Editing a minibinder against a phytase-like domain

The target is a phytase-like domain-containing protein from Pseudomonadota.

Target sequence: MGRHNPLLPLESADHAIGDFNLIGGTRGLIIERDSRQGDPREAWADNPAEFKRIYLIDLDRTDEQGVLEKIAYIDLMNIQDPDGIAPRGTVNGIFNFPFVTIENVDRVDESTIVVANDNNYPFSIGRQQGRADDNELILLDVEDFLNAQ

Starting minibinder: MELKIIIYFDPDDGTIYIDEFDPNSPRSRRLITYKIPPEFKNSKRLEKKLEKLIIENGIDVILKKIDD

The two are predicted to dock like this:
Amino acid sequence: MGRHNPLLPLESADHAIGDFNLIGGTRGLIIERDSRQGDPREAWADNPAEFKRIYLIDLDRTDEQGVLEKIAYIDLMNIQDPDGIAPRGTVNGIFNFPFVTIENVDRVDESTIVVANDNNYPFSIGRQQGRADDNELILLDVEDFLNAQ
Amino acid sequence: MELKIIIYFDPDDGTIYIDEFDPNSPRSRRLITYKIPPEFKNSKRLEKKLEKLIIENGIDVILKKIDD
Repeated sequence: MGRHNPLLPLESADHAIGDFNLIGGTRGLIIERDSRQGDPREAWADNPAEFKRIYLIDLDRTDEQGVLEKIAYIDLMNIQDPDGIAPRGTVNGIFNFPFVTIENVDRVDESTIVVANDNNYPFSIGRQQGRADDNELILLDVEDFLNAQ
Repeated sequence: MELKIIIYFDPDDGTIYIDEFDPNSPRSRRLITYKIPPEFKNSKRLEKKLEKLIIENGIDVILKKIDD
């Protein structure tokens, strides 16, 4: 048996895997993201971010080729912020995470994950025109996602 | 899914912002602004340390420290 590492099927050849962590047993979280930056809702972003996702996977759930099933996903370009707690990045109650590199995801508790970008300081400009990105660390309420089967 | 907390590591002005959603209050914002000490100007290192603390200790440890 020469095969022992499962494969994540990328939605595009231009995407990259940002992080992977097991969160209990064989279940894990994986970041898949494009290499674009900039808020698609803003006119200044010439080639804005389109694909920033976290997948729930299970290392025991592969096809016969070892390709991981993507059990569920969350879209980091479509995070609910109805009370506008983020000073930047929320438009009409929707917060996004439009950074080139999103490098950390892990489980905090039964309903919460942490996600963080790498700002590539001072080169990346994903959030605000003319302003080098911050590193941002966000906590998301995602109970249904974490429990998806 | 819903944004619960955001922490900024702003390298230009040296500030950490922590904002929190409280579903029981329309003014549910984190009230802390914290200046980054010069030794943490590399905010990626501080970000990873905070991430590790949150994972190891849960969010309540961070919130308790804010109340001090």

All structures and binding effects here are computed predictions, with no experimental measurements behind them.

Problem: What do D19E and E20L, in the binder's second strand, do to the starting design?

Solution: Predicted binding is about the same. One edit lengthens an acid and the other replaces an acid with a hydrophobic side chain, but neither design docks reliably. The start remains the reference, the best design so far.

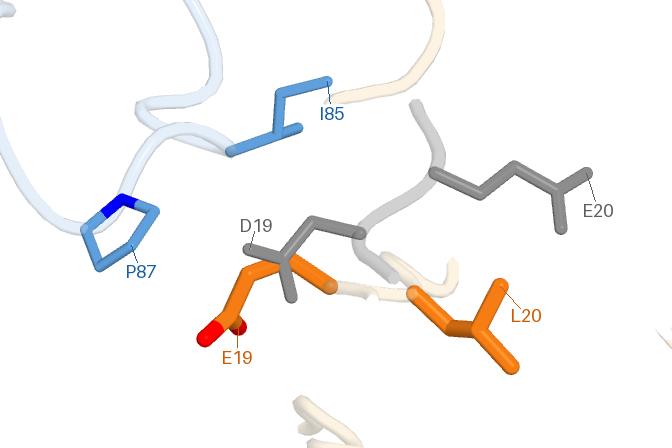
D19E and E20L with target Ile85 and Pro87, showing old side chains in gray, new ones in orange and target residues in blue. The close-ups each come from a single predicted structure, whose polar contacts are dashed; the text goes by what most predictions agree on, which may be fewer bonds.

Problem: How does S28L, in a binder loop, fare?

Solution: The variant is a poorer predicted binder and is dropped. A small polar residue becomes a greasy one, but with both poses uncertain, no contact explains the loss.

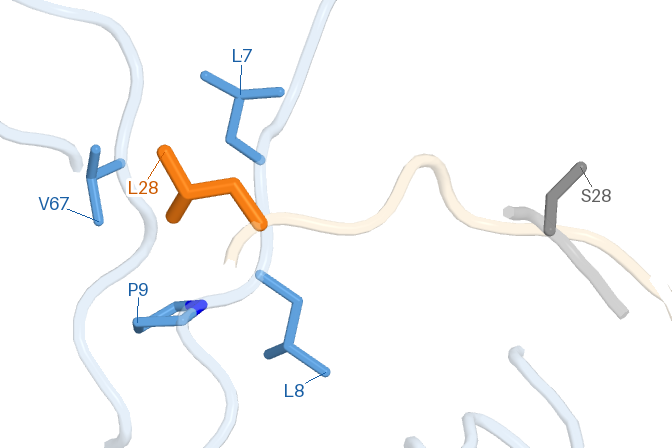
S28L with target Leu7, Leu8, Pro9 and Val67, the old binder laid onto the new pose.

Problem: Does D12N, which removes a charge from a binder loop, matter?

Solution: It makes little predicted difference. The binder still has no settled position on the target, and the reference stays.

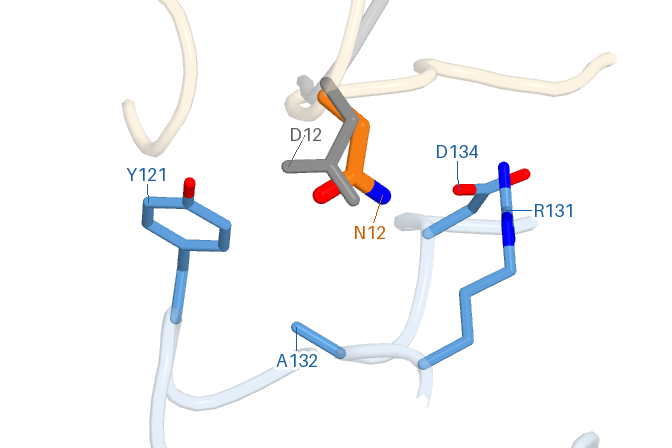
D12N with target Tyr121, Arg131 and Asp134.

Problem: What happens with Y17E, in the second strand?

Solution: This is a better predicted binder, and it becomes the reference. The design with Tyr17 has no dependable pose, whereas Glu17 forms a salt bridge with target Arg88. Pairing opposite charges plausibly helps fix the binder in place.

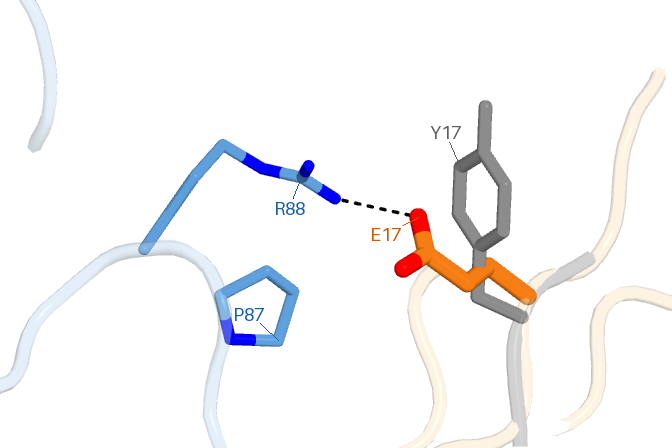
Y17E with target Pro87 and Arg88.

Problem: What comes of N42H in a loop and E51D in the first helix?

Solution: The pair makes a poorer predicted binder and is set aside. In the reference, binder Asn42 has no lasting contact, while Glu51 rests against target Asn104 and Val114. The variant's pose is uncertain. The shorter aspartate may not reach that surface, though the histidine could also be responsible.

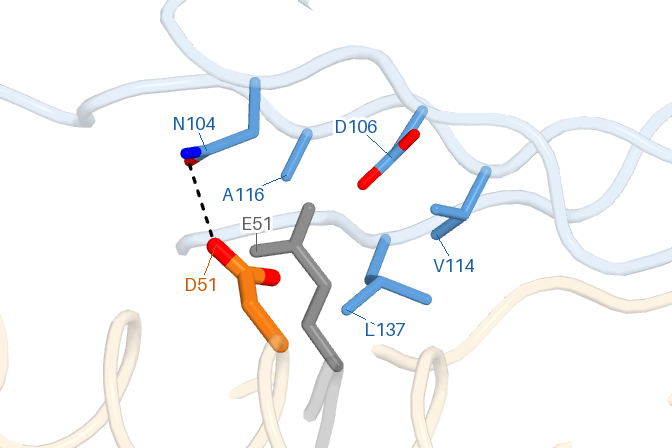
E51D with target Asn104, Asp106 and Val114.

Problem: How does the first strand respond to L3K?

Solution: The result is a far poorer predicted binder. Binder Leu3 makes a backbone hydrogen bond with target Gln80 and nestles among Asp81, Ile85, Phe95 and Ile138. With lysine, reliable docking is lost, probably because burying a charge in this mostly hydrophobic pocket is costly. Leu3 stays.

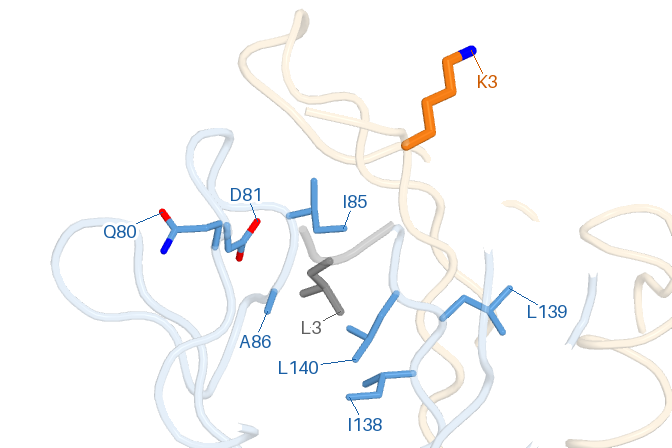
L3K with target Gln80, Ile85 and Ile138, the variant laid onto the earlier design's pose.

Problem: What about F9W, further along that strand?

Solution: Tryptophan gives a poorer predicted binder, so the reference holds. Both residues lie against target Asn135 and hydrogen-bond to it through the backbone, but neighboring binder Asp10 loses touch with target Asp134. The larger ring may nudge the strand's end, although the contacts say little about why.

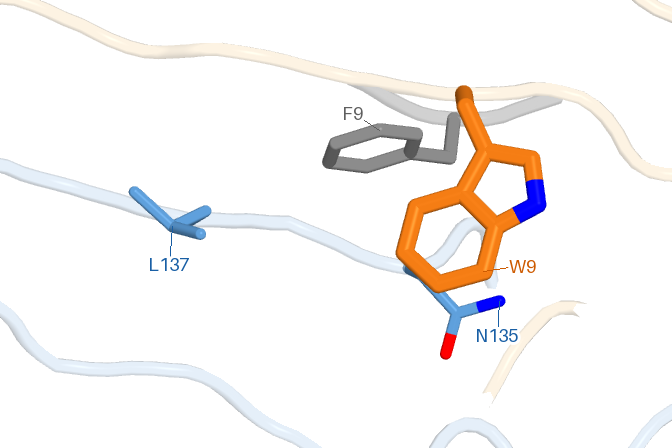
F9W with target Asn135 and Leu137.

Problem: What is the effect of R29L in the third strand together with N42D?

Solution: The variant is a comparable predicted binder and is not kept. Binder Arg29 only grazes the target loop from Gly84 to Pro87, while Leu29 settles against Ile85. Position 42 has no stable contact either way. Elsewhere, binder Glu47 and Glu51 come near target Asp118 and Asp19, respectively, so repulsion may offset any hydrophobic gain.

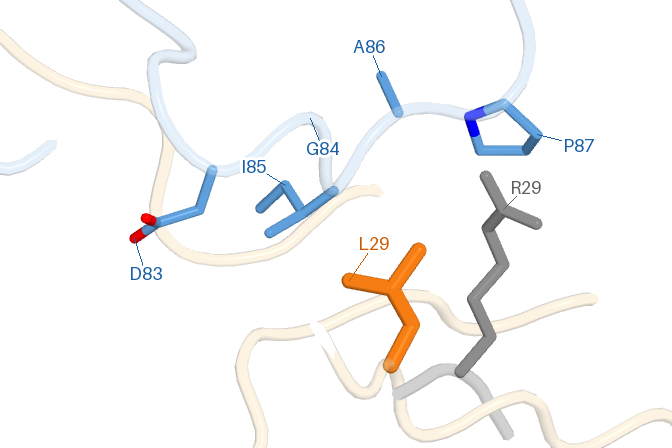
R29L with the target loop from Asp83 to Pro87.

Problem: Where do D19Y and E51I, in the second strand and first helix, take the design?

Solution: They yield a far better predicted binder, the new reference. Binder Tyr19 meets target Pro87 as the aspartate did, now with a ring suited to stacking on proline. Ile51 keeps the contact with target Asn104 and trades Val114 for Leu137. Binder Phe9 also reaches Leu137, and Asn42 gains a hydrogen bond to target Asn119. Replacing acids with less polar side chains likely suits these surfaces, but the credit cannot be divided.

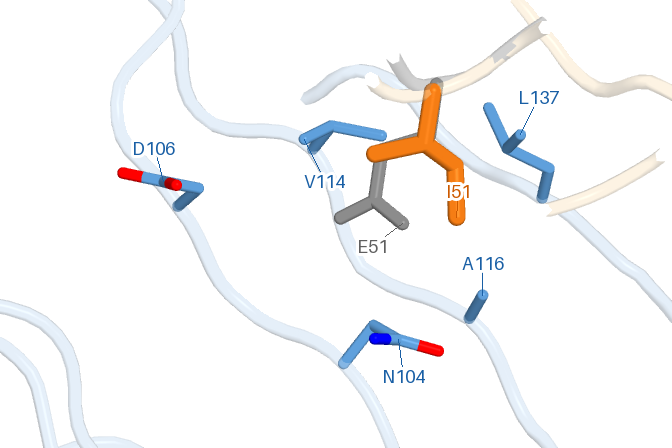
E51I with target Asn104, Val114 and Leu137.

Problem: What follows from E17L with K48E in the first helix?

Solution: This round produces a poorer predicted binder, and both edits are discarded. Leu17 cannot keep the salt bridge to target Arg88, and position 48 stays clear of the target. Binder Tyr8 and Phe9 also lose hydrogen bonds, and Asp10 its salt bridge to target Arg131. Losing Glu17 is the likelier cause, though it is not isolated here.

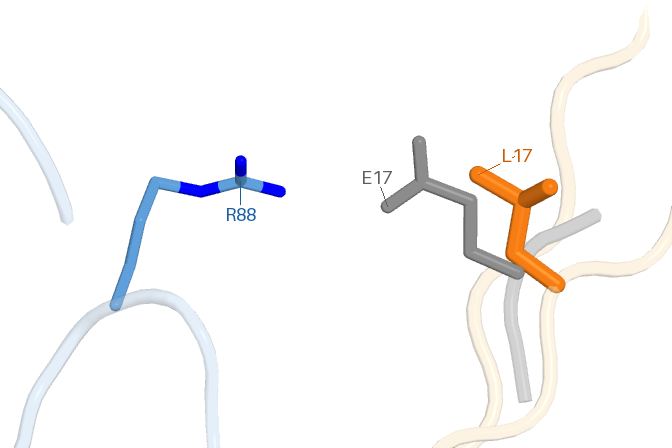
E17L with target Arg88.

Problem: Does reversing a loop charge with D12K change things?

Solution: Predicted binding hardly moves, and neither does the reference. Binder Asp12 leans on target Tyr121 and hydrogen-bonds to it, while lysine merely brushes it. New hydrogen bonds from binder Arg29 and Ser43 to target Ala86 and Asn135 may make up for this and other losses.

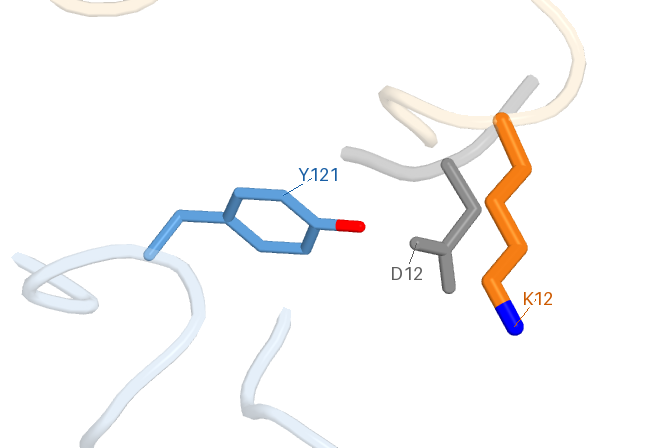
D12K with target Tyr121.

Problem: How do E20D in the second strand and K48R in the first helix compare with the reference?

Solution: The two designs are similar predicted binders, so the edits are left behind. Both edits preserve charge at marginal sites: either acid at 20 just skims target Ile85, and neither base at 48 holds a contact.

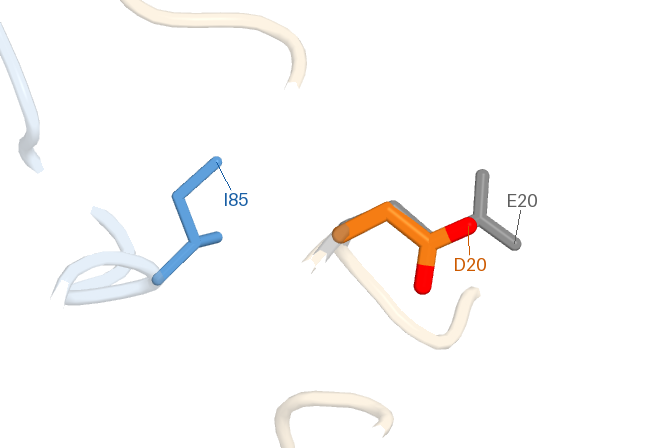
E20D with target Ile85.

Problem: What does trimming the first strand with I6A do?

Solution: It leaves predicted binding roughly level and is not adopted. Binder Ile6 sits against target Ala86, Phe95 and Ile138, whereas alanine only lightly meets Ala86, Leu137 and Ile138. The contacts do not explain why losing this packing costs so little.

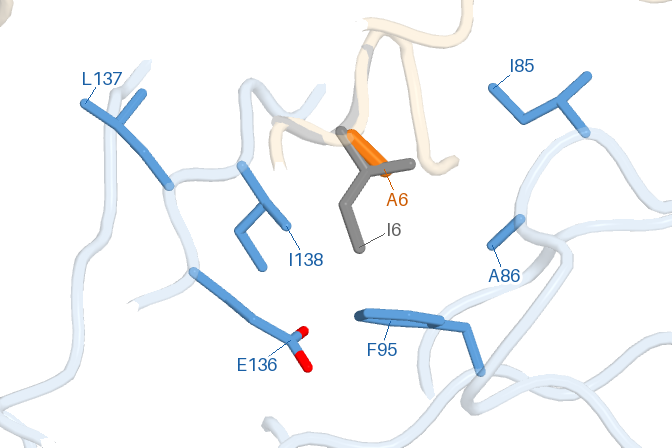
I6A with target Ala86, Phe95 and Ile138.

Problem: How do I5T and F9Y, both in the first strand, turn out?

Solution: Together they make a poorer predicted binder and are passed over. Thr5 retains the backbone bond and contact with target Leu139, but binder Ile59 loses that leucine. Tyr9 holds target Asn135 while giving up Leu137. A polar threonine may weaken the hydrophobic cluster around Leu139, though neither edit is tested alone.

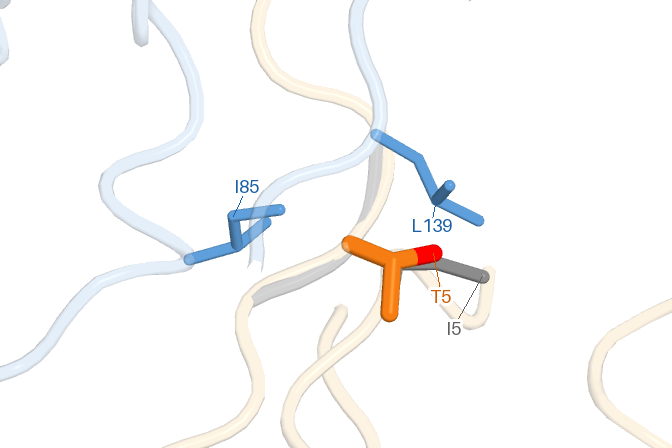
I5T with target Ile85 and Leu139.

Problem: What does a larger ring, Y19W, do in the second strand?

Solution: It is an equally good predicted binder, or nearly so, and Tyr19 stays. Both rings lie on target Pro87, suggesting that tyrosine already covers the useful surface.

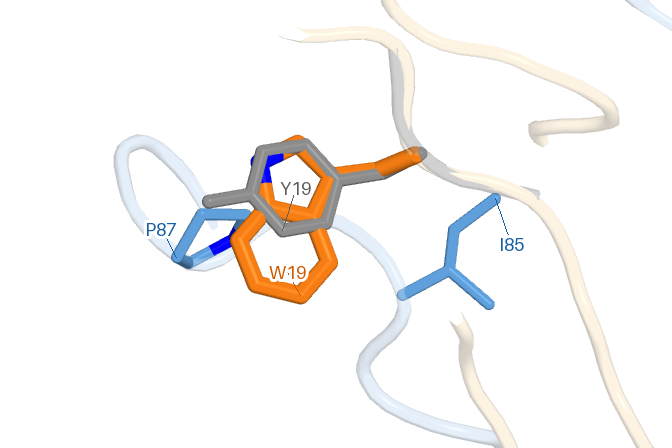
Y19W with target Ile85 and Pro87.

Problem: What happens when F9Y is paired with E47V in the first helix?

Solution: A better predicted binder emerges and becomes the reference. Tyr9 again keeps target Asn135 and loses Leu137, but Val47 contacts both, where Glu47 met only Asn135. Binder Leu50 also reaches Leu137, and Ile51 picks up target Val114. Since F9Y also appears in a poorer variant, valine's hydrophobic fit is the more plausible driver, though it is not tested alone.

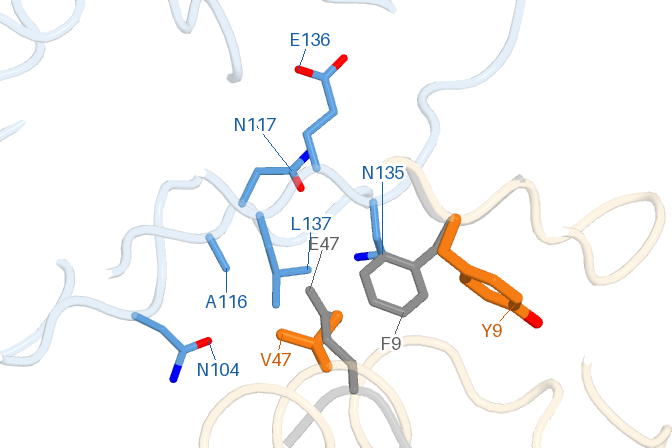
E47V and F9Y with target Asn104, Asn135 and Leu137.

This design is the best overall. It carries F9Y, Y17E, D19Y, E47V and E51I, has a confidently modelled interface, and is a far better predicted binder than the start.

Final sequence: MELKIIIYYDPDDGTIEIYEFDPNSPRSRRLITYKIPPEFKNSKRLVKKLIKLIIENGIDVILKKIDD

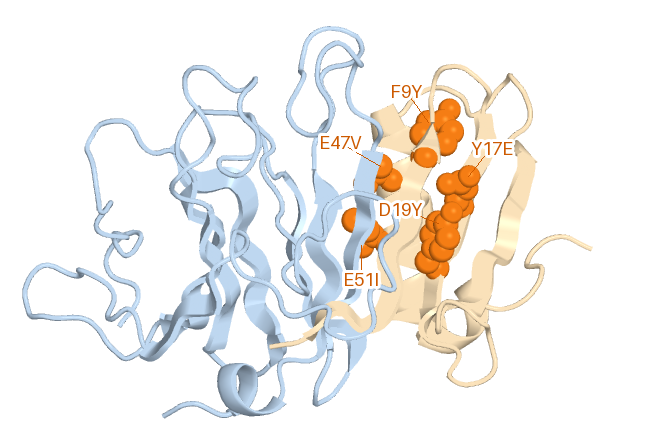
The whole final complex, with the target in pale blue, the binder in pale orange and side chains that differ from the start as orange spheres.

Against this target, the predictions favor a first strand that pairs backbone to backbone with target Asn135, Leu137, Leu139 and Asp141. It needs a hydrophobic residue at binder position 3, in the pocket by target Ile85, Phe95 and Ile138, and probably another at 5. Phenylalanine or tyrosine serves at 9. On the second strand, the predictions favor an acid at 17 facing target Arg88 and an aromatic ring at 19 over Pro87. On the helix, they favor branched hydrophobic residues at 47 and 51, covering the target surface around Asn104, Val114 and Leu137, though that evidence comes from paired edits.

Binder positions 6, 12 and 20 tolerate the changes tried. The predictions argue against lysine at 3, tryptophan at 9 and leucine at 28 and, less certainly, against threonine at 5, aspartate at 51 and giving up the acid at 17.